A methionine on a helix of the target lies at the heart of this binding site, with small and nonpolar side chains around it and a lysine and an arginine farther along the chain. The target was a stress-response A/B barrel domain-containing protein from Porphyromonas, possibly a single domain of it, and the binder was a nanobody. All structures and binding outcomes described here were computed, and none was measured in an experiment.

Target sequence: MIRHIVMFKLKEELSERDLTDIISRAKTELEALVPKIDVLRDLKVYTNVNPKEEYHFSLIADLDKFEDVEVYALHPDHMAIVTGLIKPNLAKRACVDIVV

Starting nanobody: QVQLQESGGGLVQAGGSLRLSCAASGSTFKINMRGWYRQAPGKEREFVATITRSGRTFYADSVKGRFTISRDNAKNTVYLQMNSLKPEDTAVYYCAVIIRDDDDNGVYDIYWGQGTQVTVSS

This is the structural model for those sequences.
Amino acid sequence: MIRHIVMFKLKEELSERDLTDIISRAKTELEALVPKIDVLRDLKVYTNVNPKEEYHFSLIADLDKFEDVEVYALHPDHMAIVTGLIKPNLAKRACVDIVV
Amino acid sequence: QVQLQESGGGLVQAGGSLRLSCAASGSTFKINMRGWYRQAPGKEREFVATITRSGRTFYADSVKGRFTISRDNAKNTVYLQMNSLKPEDTAVYYCAVIIRDDDDNGVYDIYWGQGTQVTVSS
Repeated sequence: MIRHIVMFKLKEELSERDLTDIISRAKTELEALVPKIDVLRDLKVYTNVNPKEEYHFSLIADLDKFEDVEVYALHPDHMAIVTGLIKPNLAKRACVDIVV
Repeated sequence: QVQLQESGGGLVQAGGSLRLSCAASGSTFKINMRGWYRQAPGKEREFVATITRSGRTFYADSVKGRFTISRDNAKNTVYLQMNSLKPEDTAVYYCAVIIRDDDDNGVYDIYWGQGTQVTVSS
């Protein structure tokens, strides 16, 4: 099984209210992909509680195999969230894909 | 970067067919997915159909069974065969390519053509 782990830093010019609203919307919309995307076993969004770290939130998704990560990433419902919500507000992203 | 050239739009009666083409040139090795979106007057641009580099296809529910996406990798061209056209299919159809931008934190982004008008009369 593959665990897809992504960390997101949002743009510095966003207010704390905007950050909270964007993260809440991202959680709702990204987690709703699970019933829509066949290869996606699970997806959870977590807020970073460590104020010393620069990333604001993370996503953890579980898939059967590594080839499924691209299928998930390019799925039109996922791309709608990326282009409509994530990319306009994103400063920095990091990702690892691990075998579990 | 990538240049997109759409063709195949036009006027057709309901029940008819059209085939859209989109040729890509430039840095085409970066394209992960190709496809079509459409925008009707006064509406937001909506997904129609896409095909990945590996050949996996996705369709909007409103076009399943009527539209077929295909590609010719040698010509860097994606096609949309539109059958059983309805007046509700009237829109500007945009060729789209999806590229993973490694310089932009590995985020996927969509690049658009200029669009081609499809008009379905009753």

Numbering runs sequentially along each chain and follows no antibody scheme. Every residue named from E70 to R93 belongs to the target, and all others belong to the binder. At the start, the binder's CDR1 touched L74, while CDR2 and framework residue F47 lay against the stretch from V71 to P76. CDR3 covered the central methionine, M79, and reached across to K87 and R93.

## Variant 1: position 110

The first replacement was I to R at position 110, in CDR3. In the model, it appeared to leave the binder worse at binding the target. I110 had rested against the target's helical residues M79 and T83, whereas the arginine variant could not be placed with confidence. A long, charged side chain probably suited this largely nonpolar patch poorly. The starting design was kept.

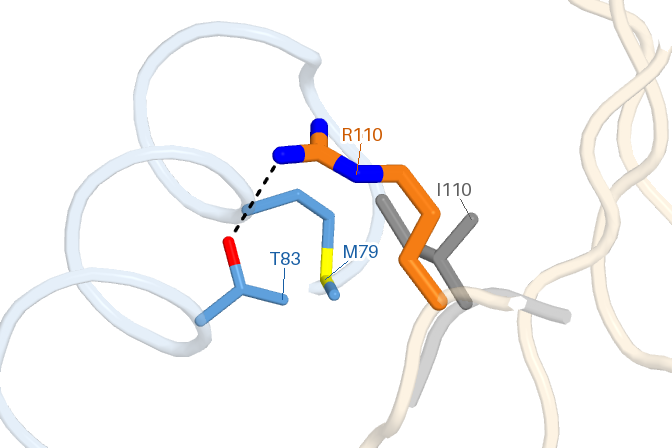
The I to R replacement at position 110 is shown near M79 and T83, with the old side chain gray, the new one orange and target residues blue. Only one of the repeated predictions is pictured each time, with dashes for its possible hydrogen bonds; only those that persist from model to model count as bonds in the text.

## Variant 2: position 58

With F to W at position 58, in CDR2, the nanobody was predicted to be a superior binder. Phenylalanine had lain against the target's H75 and P76. Tryptophan kept those contacts and extended to V71 and L74, so its larger ring system probably covered more nonpolar surface. This became the best design so far.

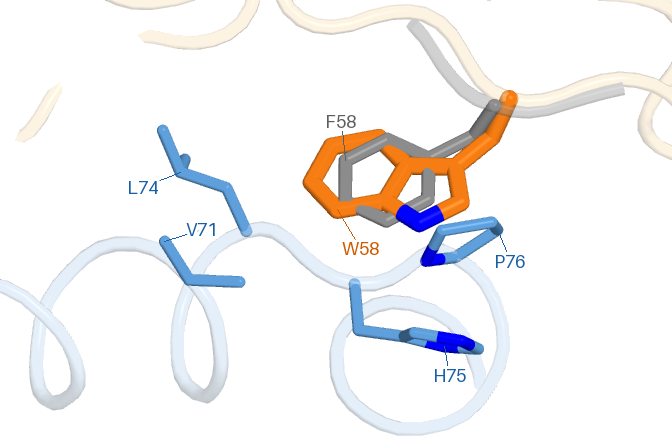
The F to W replacement at position 58 is shown with target residues V71, L74, H75 and P76.

## Variant 3: positions 108 and 110

This variant combined Y to N at position 108 with I to A at position 110, and was predicted to engage the target less strongly than the best design so far. Y108 had spanned the target's A73, L74 and M79, but asparagine reached only M79. Alanine lost the contact of I110 with M79 and merely grazed T83. Both replacements thinned the packing on the helical face, and either could have caused the decline. Neither was kept.

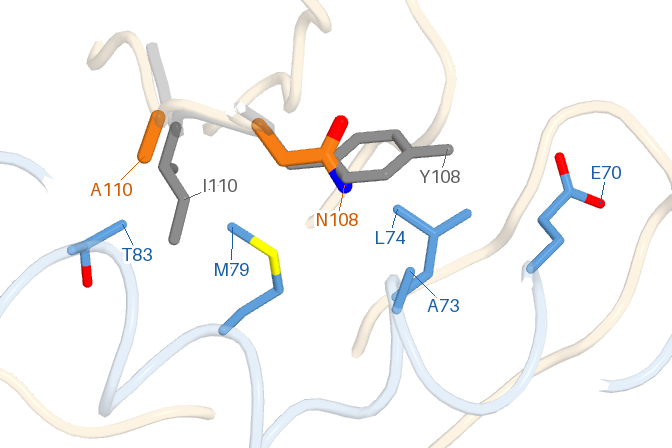
Y to N at position 108 and I to A at position 110 are shown with target residues E70, A73, L74, M79 and T83.

## Variant 4: positions 32, 52, 106 and 110

The replacements were N to D at position 32, T to E at position 52, G to V at position 106 and I to Y at position 110. Together they heavily disfavoured the modelled interaction and were discarded. No reliable pose emerged. Previously, N32 had contacted the target's L74 and T52 had brushed it, G106 had brushed R93, and I110 had packed against M79 and T83. New charges beside a leucine or crowding at positions 106 and 110 could each have done harm.

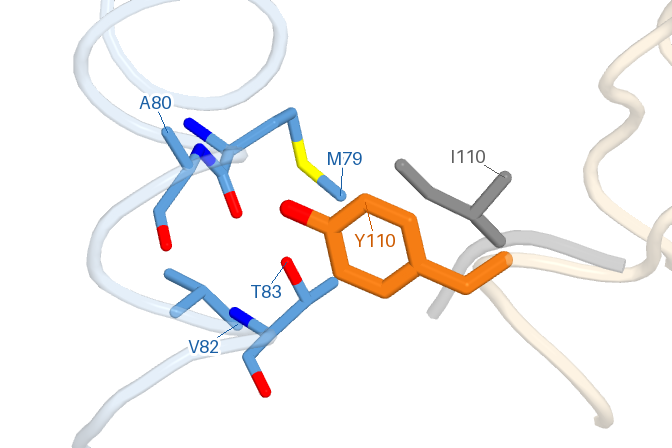
I to Y at position 110 is shown with the variant laid onto the earlier design's pose, near target residues M79, A80, V82 and T83.

## Variant 5: positions 56, 104, 105 and 106

R to L at position 56, D to S at position 104, N to G at position 105 and G to T at position 106 made the binder, by prediction, inferior to the best design so far. L56 still met the target's V71, but S104 gave up the salt bridge to K87. N105 had hydrogen bonded to A91 and R93 and packed along K92 and R93, whereas glycine only skimmed R93. T106 now touched K87, V107 shifted from K87 to R93, and N32 and W58 lost contact with L74 and V71, respectively. The weakened hold of CDR3 was a plausible cause, and the set was dropped.

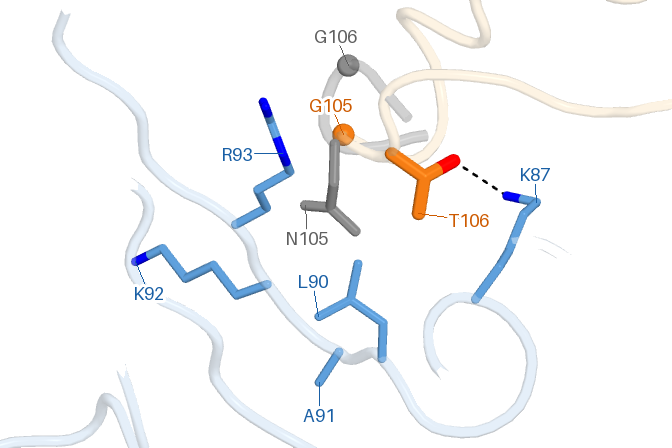
N to G at position 105 and G to T at position 106 are shown with target residues K87, L90, A91, K92 and R93.

## Variant 6: position 108

In the model, Y to P at position 108 appeared to weaken binding. Proline retained the target's M79 but lost A73 and L74, and a new contact between the binder's V107 and R93 did not compensate. Proline is short and restricts the backbone, so it probably could not stand in for the broad tyrosine ring. Y108 stayed.

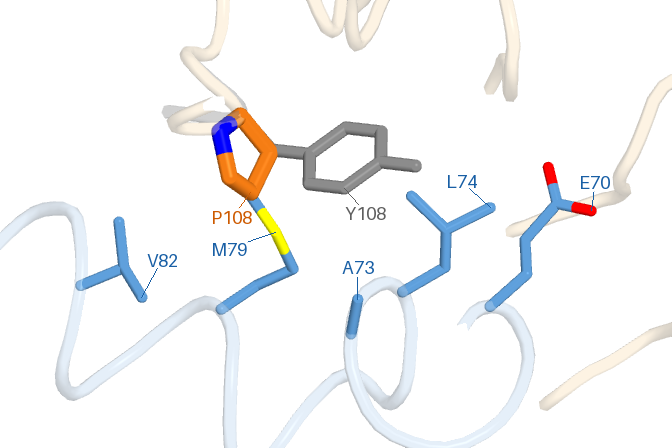
The Y to P replacement at position 108 is shown with target residues E70, A73, L74, M79 and V82.

## Variant 7: positions 98 and 109

With I to L at position 98 and D to E at position 109, the nanobody was expected to be an inferior binder. L98 still packed against the target's M79, and E109 preserved the packing and salt bridge with K87. However, the unchanged I110 lost its contact with M79. Even conservative replacements could apparently disturb a neighbour, and this pair was not retained.

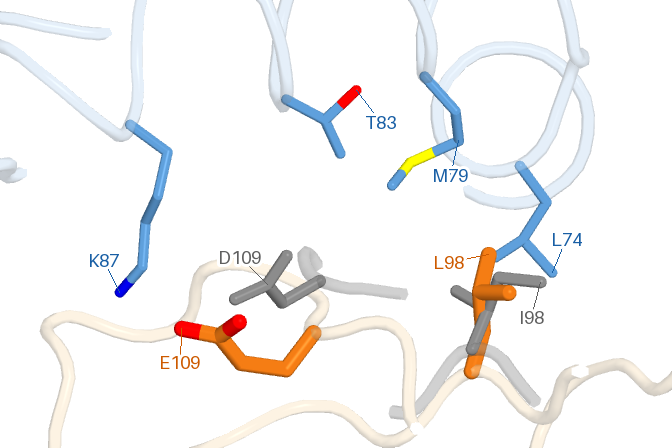
D to E at position 109 and I to L at position 98 are shown with target residues L74, M79, T83 and K87.

## Variant 8: positions 57 and 107

The variant with T to I at position 57 and V to L at position 107 was predicted to engage the target more strongly than the best design so far. Position 57 made no lasting contact before or after. V107 had packed on the target's K87, and the longer leucine also reached V82 and R93, although D109 stopped packing on K87. Lysine and arginine have hydrocarbon stems that can support a nonpolar partner. L107 was thus the likelier contributor, though it was not tested alone. Both replacements were carried forward.

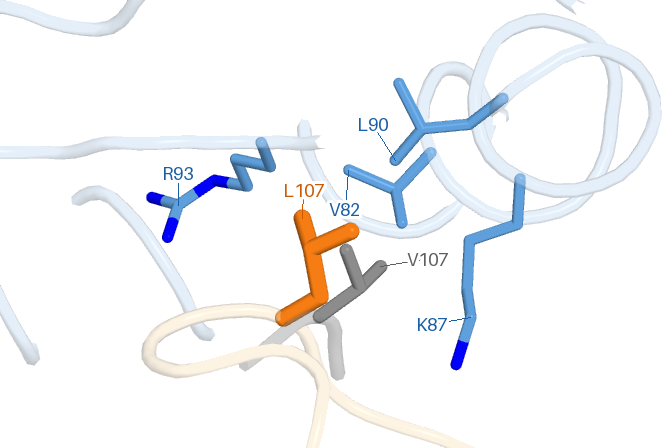
The V to L replacement at position 107 is shown with target residues V82, K87, L90 and R93.

## Variant 9: positions 33, 58, 101 and 108

Under M to I at position 33, W to I at position 58, D to W at position 101 and Y to H at position 108, the computed interaction was strongly disfavoured. The complex had no dependable pose. M33, W58 and Y108 had all packed on the target's L74, while D101 had only grazed K87. Altering so much of the cover over L74 may have undone the fit, and the variant was set aside.

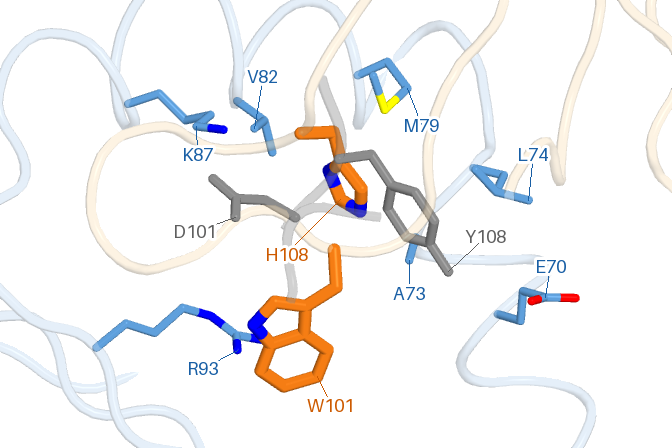
Y to H at position 108 and D to W at position 101 are shown with the variant laid onto the earlier design's pose, near target residues E70, A73, L74, M79, V82, K87 and R93.

## Variant 10: positions 32, 56, 99 and 105

N to K at position 32, R to V at position 56, I to M at position 99 and N to F at position 105 made the binder, by prediction, superior to the best design so far. N105 had by then retained just a backbone hydrogen bond with the target's R93. Phenylalanine kept that bond and lay along L90, A91, K92 and R93. K32 packed on L74, which asparagine had only brushed in the preceding design. V56 gave up the contact with V71, and position 99 remained uninvolved. The added packing probably explained the gain, though no single replacement could be credited. All were carried forward.

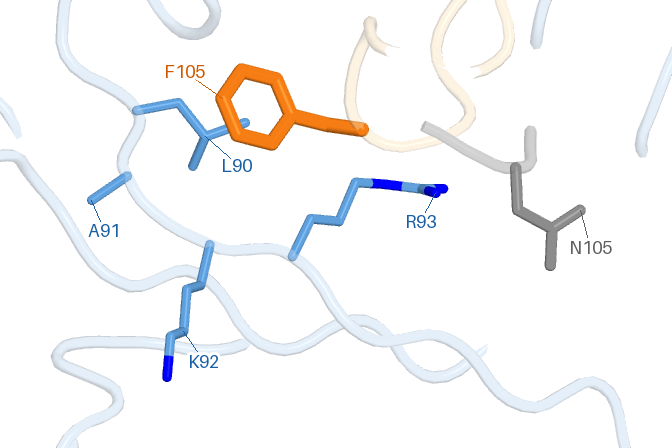
N to F at position 105 is shown with the old binder laid onto the new pose, beside target residues L90, A91, K92 and R93.

## Variant 11: positions 105 and 108

In the model, F to W at position 105 with Y to K at position 108 appeared to impair binding. W105 hardly touched the target's R93 and lost the other contacts of phenylalanine, suggesting that a larger ring did not fit there. Y108 had by now added a hydrogen bond to E70 and a backbone hydrogen bond with K87 to its packing, but lysine kept only L74. D104 also stopped packing on K87. New contacts from K32 to E70, including a salt bridge, and from I98 to L74 did not rescue the variant, which was dropped.

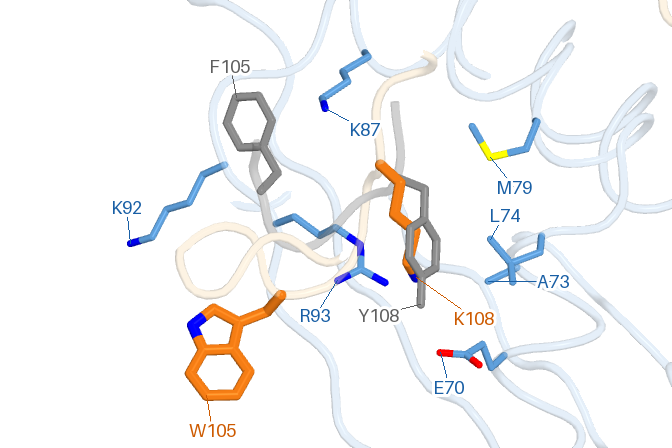
Y to K at position 108 and F to W at position 105 are shown with target residues E70, A73, L74, M79, K87, K92 and R93.

## Variant 12: position 103

With D to E at position 103, the nanobody was predicted to be a roughly equivalent binder. Neither side chain made a persistent contact with the target, and the charge was unchanged. D103 was retained.

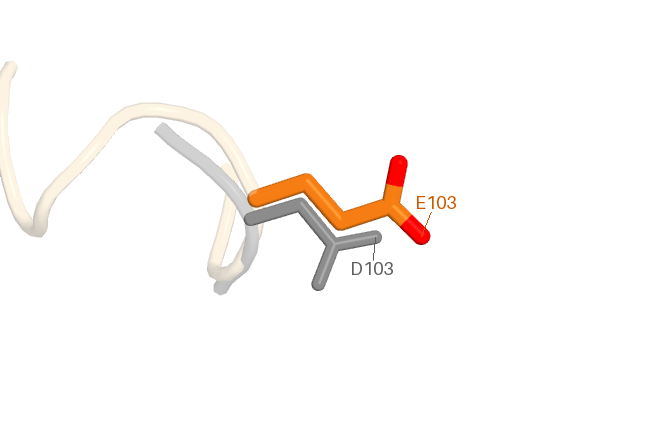
The D to E replacement at position 103 is shown, with no target residue close enough to be drawn.

## Variant 13: positions 58, 98, 108 and 109

This variant carried W to R at position 58, I to M at position 98, Y to G at position 108 and D to V at position 109. It was predicted to engage the target far less strongly than the best design so far, and was discarded. Its pose was too uncertain to assign contacts. It lacked both rings that had covered the target's L74, altered the side chain of residue 98 against M79, and removed the charge that D109 had paired with K87. These effects could not be separated.

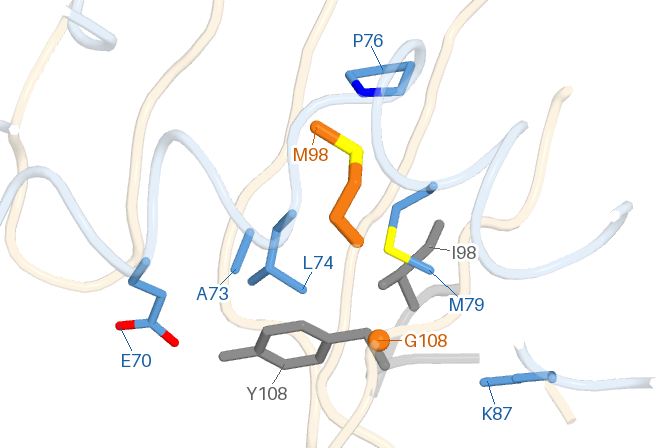
Y to G at position 108 and I to M at position 98 are shown with target residues E70, A73, L74, P76, M79 and K87.

## Variant 14: position 108

Under Y to L at position 108, the modelled interaction was disfavoured. Leucine preserved packing on the target's A73, L74 and M79, but lost the hydrogen bonds with E70 and K87. Elsewhere, K32 formed a salt bridge with E70, D101 formed one with K87, and I98 reached L74, without making up the loss. Nonpolar contact alone therefore seemed insufficient at position 108, and tyrosine stayed.

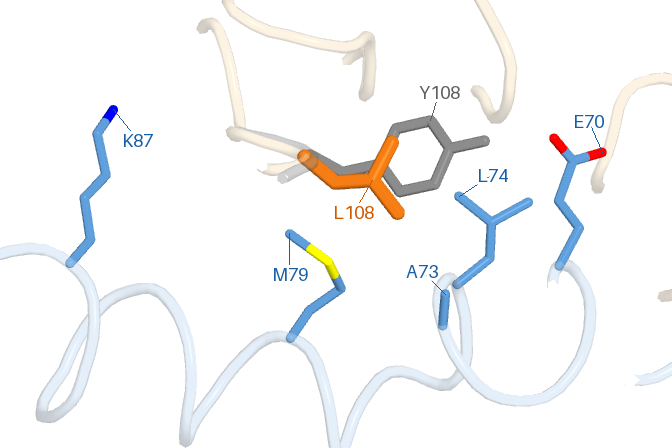
The Y to L replacement at position 108 is shown with target residues E70, A73, L74, M79 and K87.

## Variant 15: positions 29 and 102

F to S at position 29, in CDR1, and D to S at position 102, in CDR3, left predicted binding about on par with the best design so far. Neither position held on to the target before or after, which probably explained the tolerance. The replacements were not adopted.

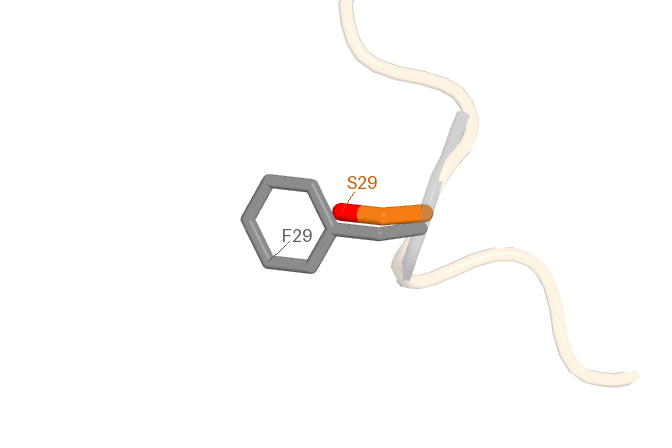
The F to S replacement at position 29 is shown, with no target residue near enough to be drawn.

## Variant 16: positions 104 and 108

In the model, D to G at position 104 with Y to R at position 108 appeared to make the binder worse. Glycine lost the packing and salt bridge with the target's K87. R108 still lay on A73, L74 and M79 and traded the hydrogen bond to E70 for a salt bridge, but the backbone bond with K87 disappeared. I98 gained contact with L74. The looser hold on K87 may have outweighed these gains, and the pair was dropped.

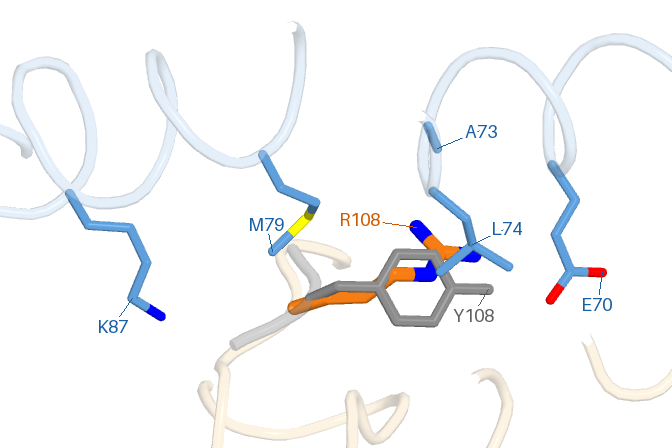
The Y to R replacement at position 108 is shown with target residues E70, A73, L74, M79 and K87.

## Variant 17: positions 102 and 108

With D to P at position 102 and Y to R at position 108, the nanobody was expected to be an inferior binder. Position 102 stayed clear of the target. R108 again paired with E70 and I98 reached L74, but the contact with A73 and the backbone bond with K87 were lost. D104 stopped packing on K87, and F105 withdrew from L90 and A91. Arginine seemed a poor substitute for tyrosine, although proline may also have reshaped the loop. Neither was kept.

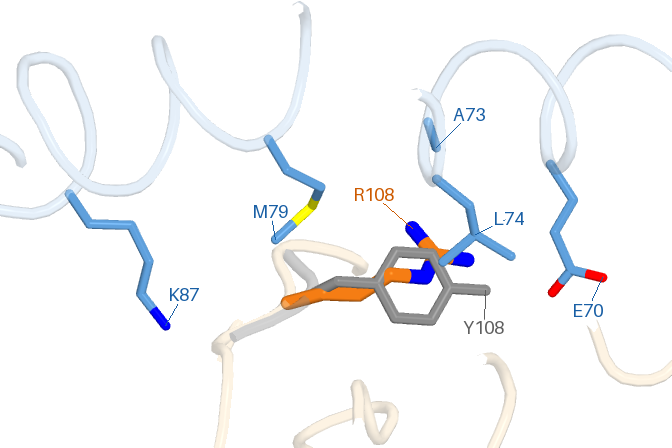
Y to R at position 108 is shown in this variant with target residues E70, A73, L74, M79 and K87.

## Variant 18: positions 106 and 109

The variant with G to N at position 106 and D to N at position 109 was predicted to engage the target less strongly than the best design so far. N106, like glycine, only brushed the target's R93. N109 reduced the salt bridge with K87 to a hydrogen bond. D104 also lost its hold on K87, although D101 gained a salt bridge there, and F105 left L90. Lost charge or an altered loop shape could have been responsible, and the pair was not adopted.

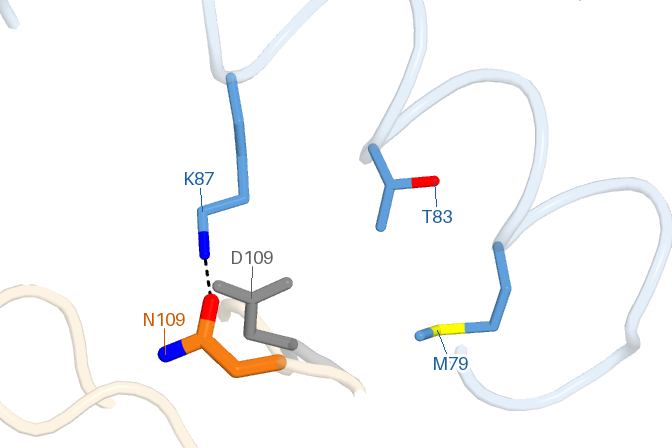
The D to N replacement at position 109 is shown with target residues M79, T83 and K87.

## The resulting design

The best design overall was variant 10, which also carried the replacements of variants 2 and 8. It differed from the start by K32, V56, I57, W58, M99, F105 and L107. Its predicted binding was far better than that of the starting nanobody, and its interface was modelled with confidence.

Final nanobody: QVQLQESGGGLVQAGGSLRLSCAASGSTFKIKMRGWYRQAPGKEREFVATITRSGVIWYADSVKGRFTISRDNAKNTVYLQMNSLKPEDTAVYYCAVIMRDDDDFGLYDIYWGQGTQVTVSS

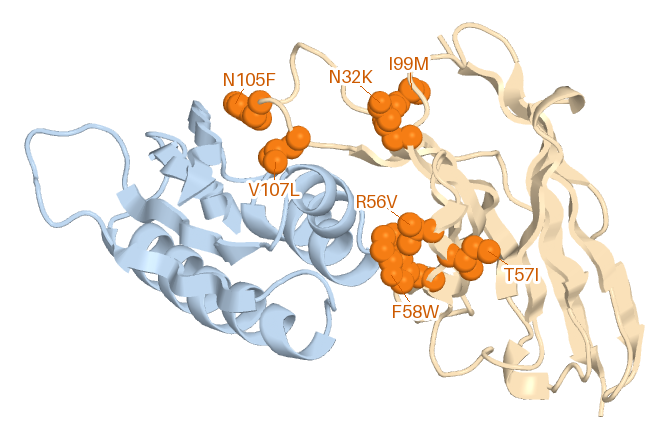
The whole final complex is shown with the target pale blue, the binder pale orange and the side chains that differ from the start as orange spheres.

On the target's helical face, the predictions favoured broad nonpolar coverage. Tryptophan at binder position 58 spanned V71, L74, H75 and P76, and was the only improvement isolated as a single replacement. Tyrosine at position 108 combined packing on A73, L74 and M79 with hydrogen bonds to E70 and K87, and every variant that replaced it fared worse. Isoleucines at positions 98 and 110 covered M79, while K32, M33 and T52 lay against L74 and F47 against P76.

Around the target's K87 and R93, the favoured design paired charge with packing. Aspartates at positions 104 and 109 formed salt bridges with K87, leucine at position 107 lay against V82, K87 and R93, and phenylalanine at position 105 ran along L90 to R93. The evidence for these choices came from combined replacements and was less certain.

The predictions argued against arginine at position 110 and against giving up tyrosine at position 108. More tentatively, they disfavoured glycine or tryptophan at position 105 and removal of the charges facing K87. The replacements at positions 29, 102 and 103 that were tested without touching the interface made little predicted difference.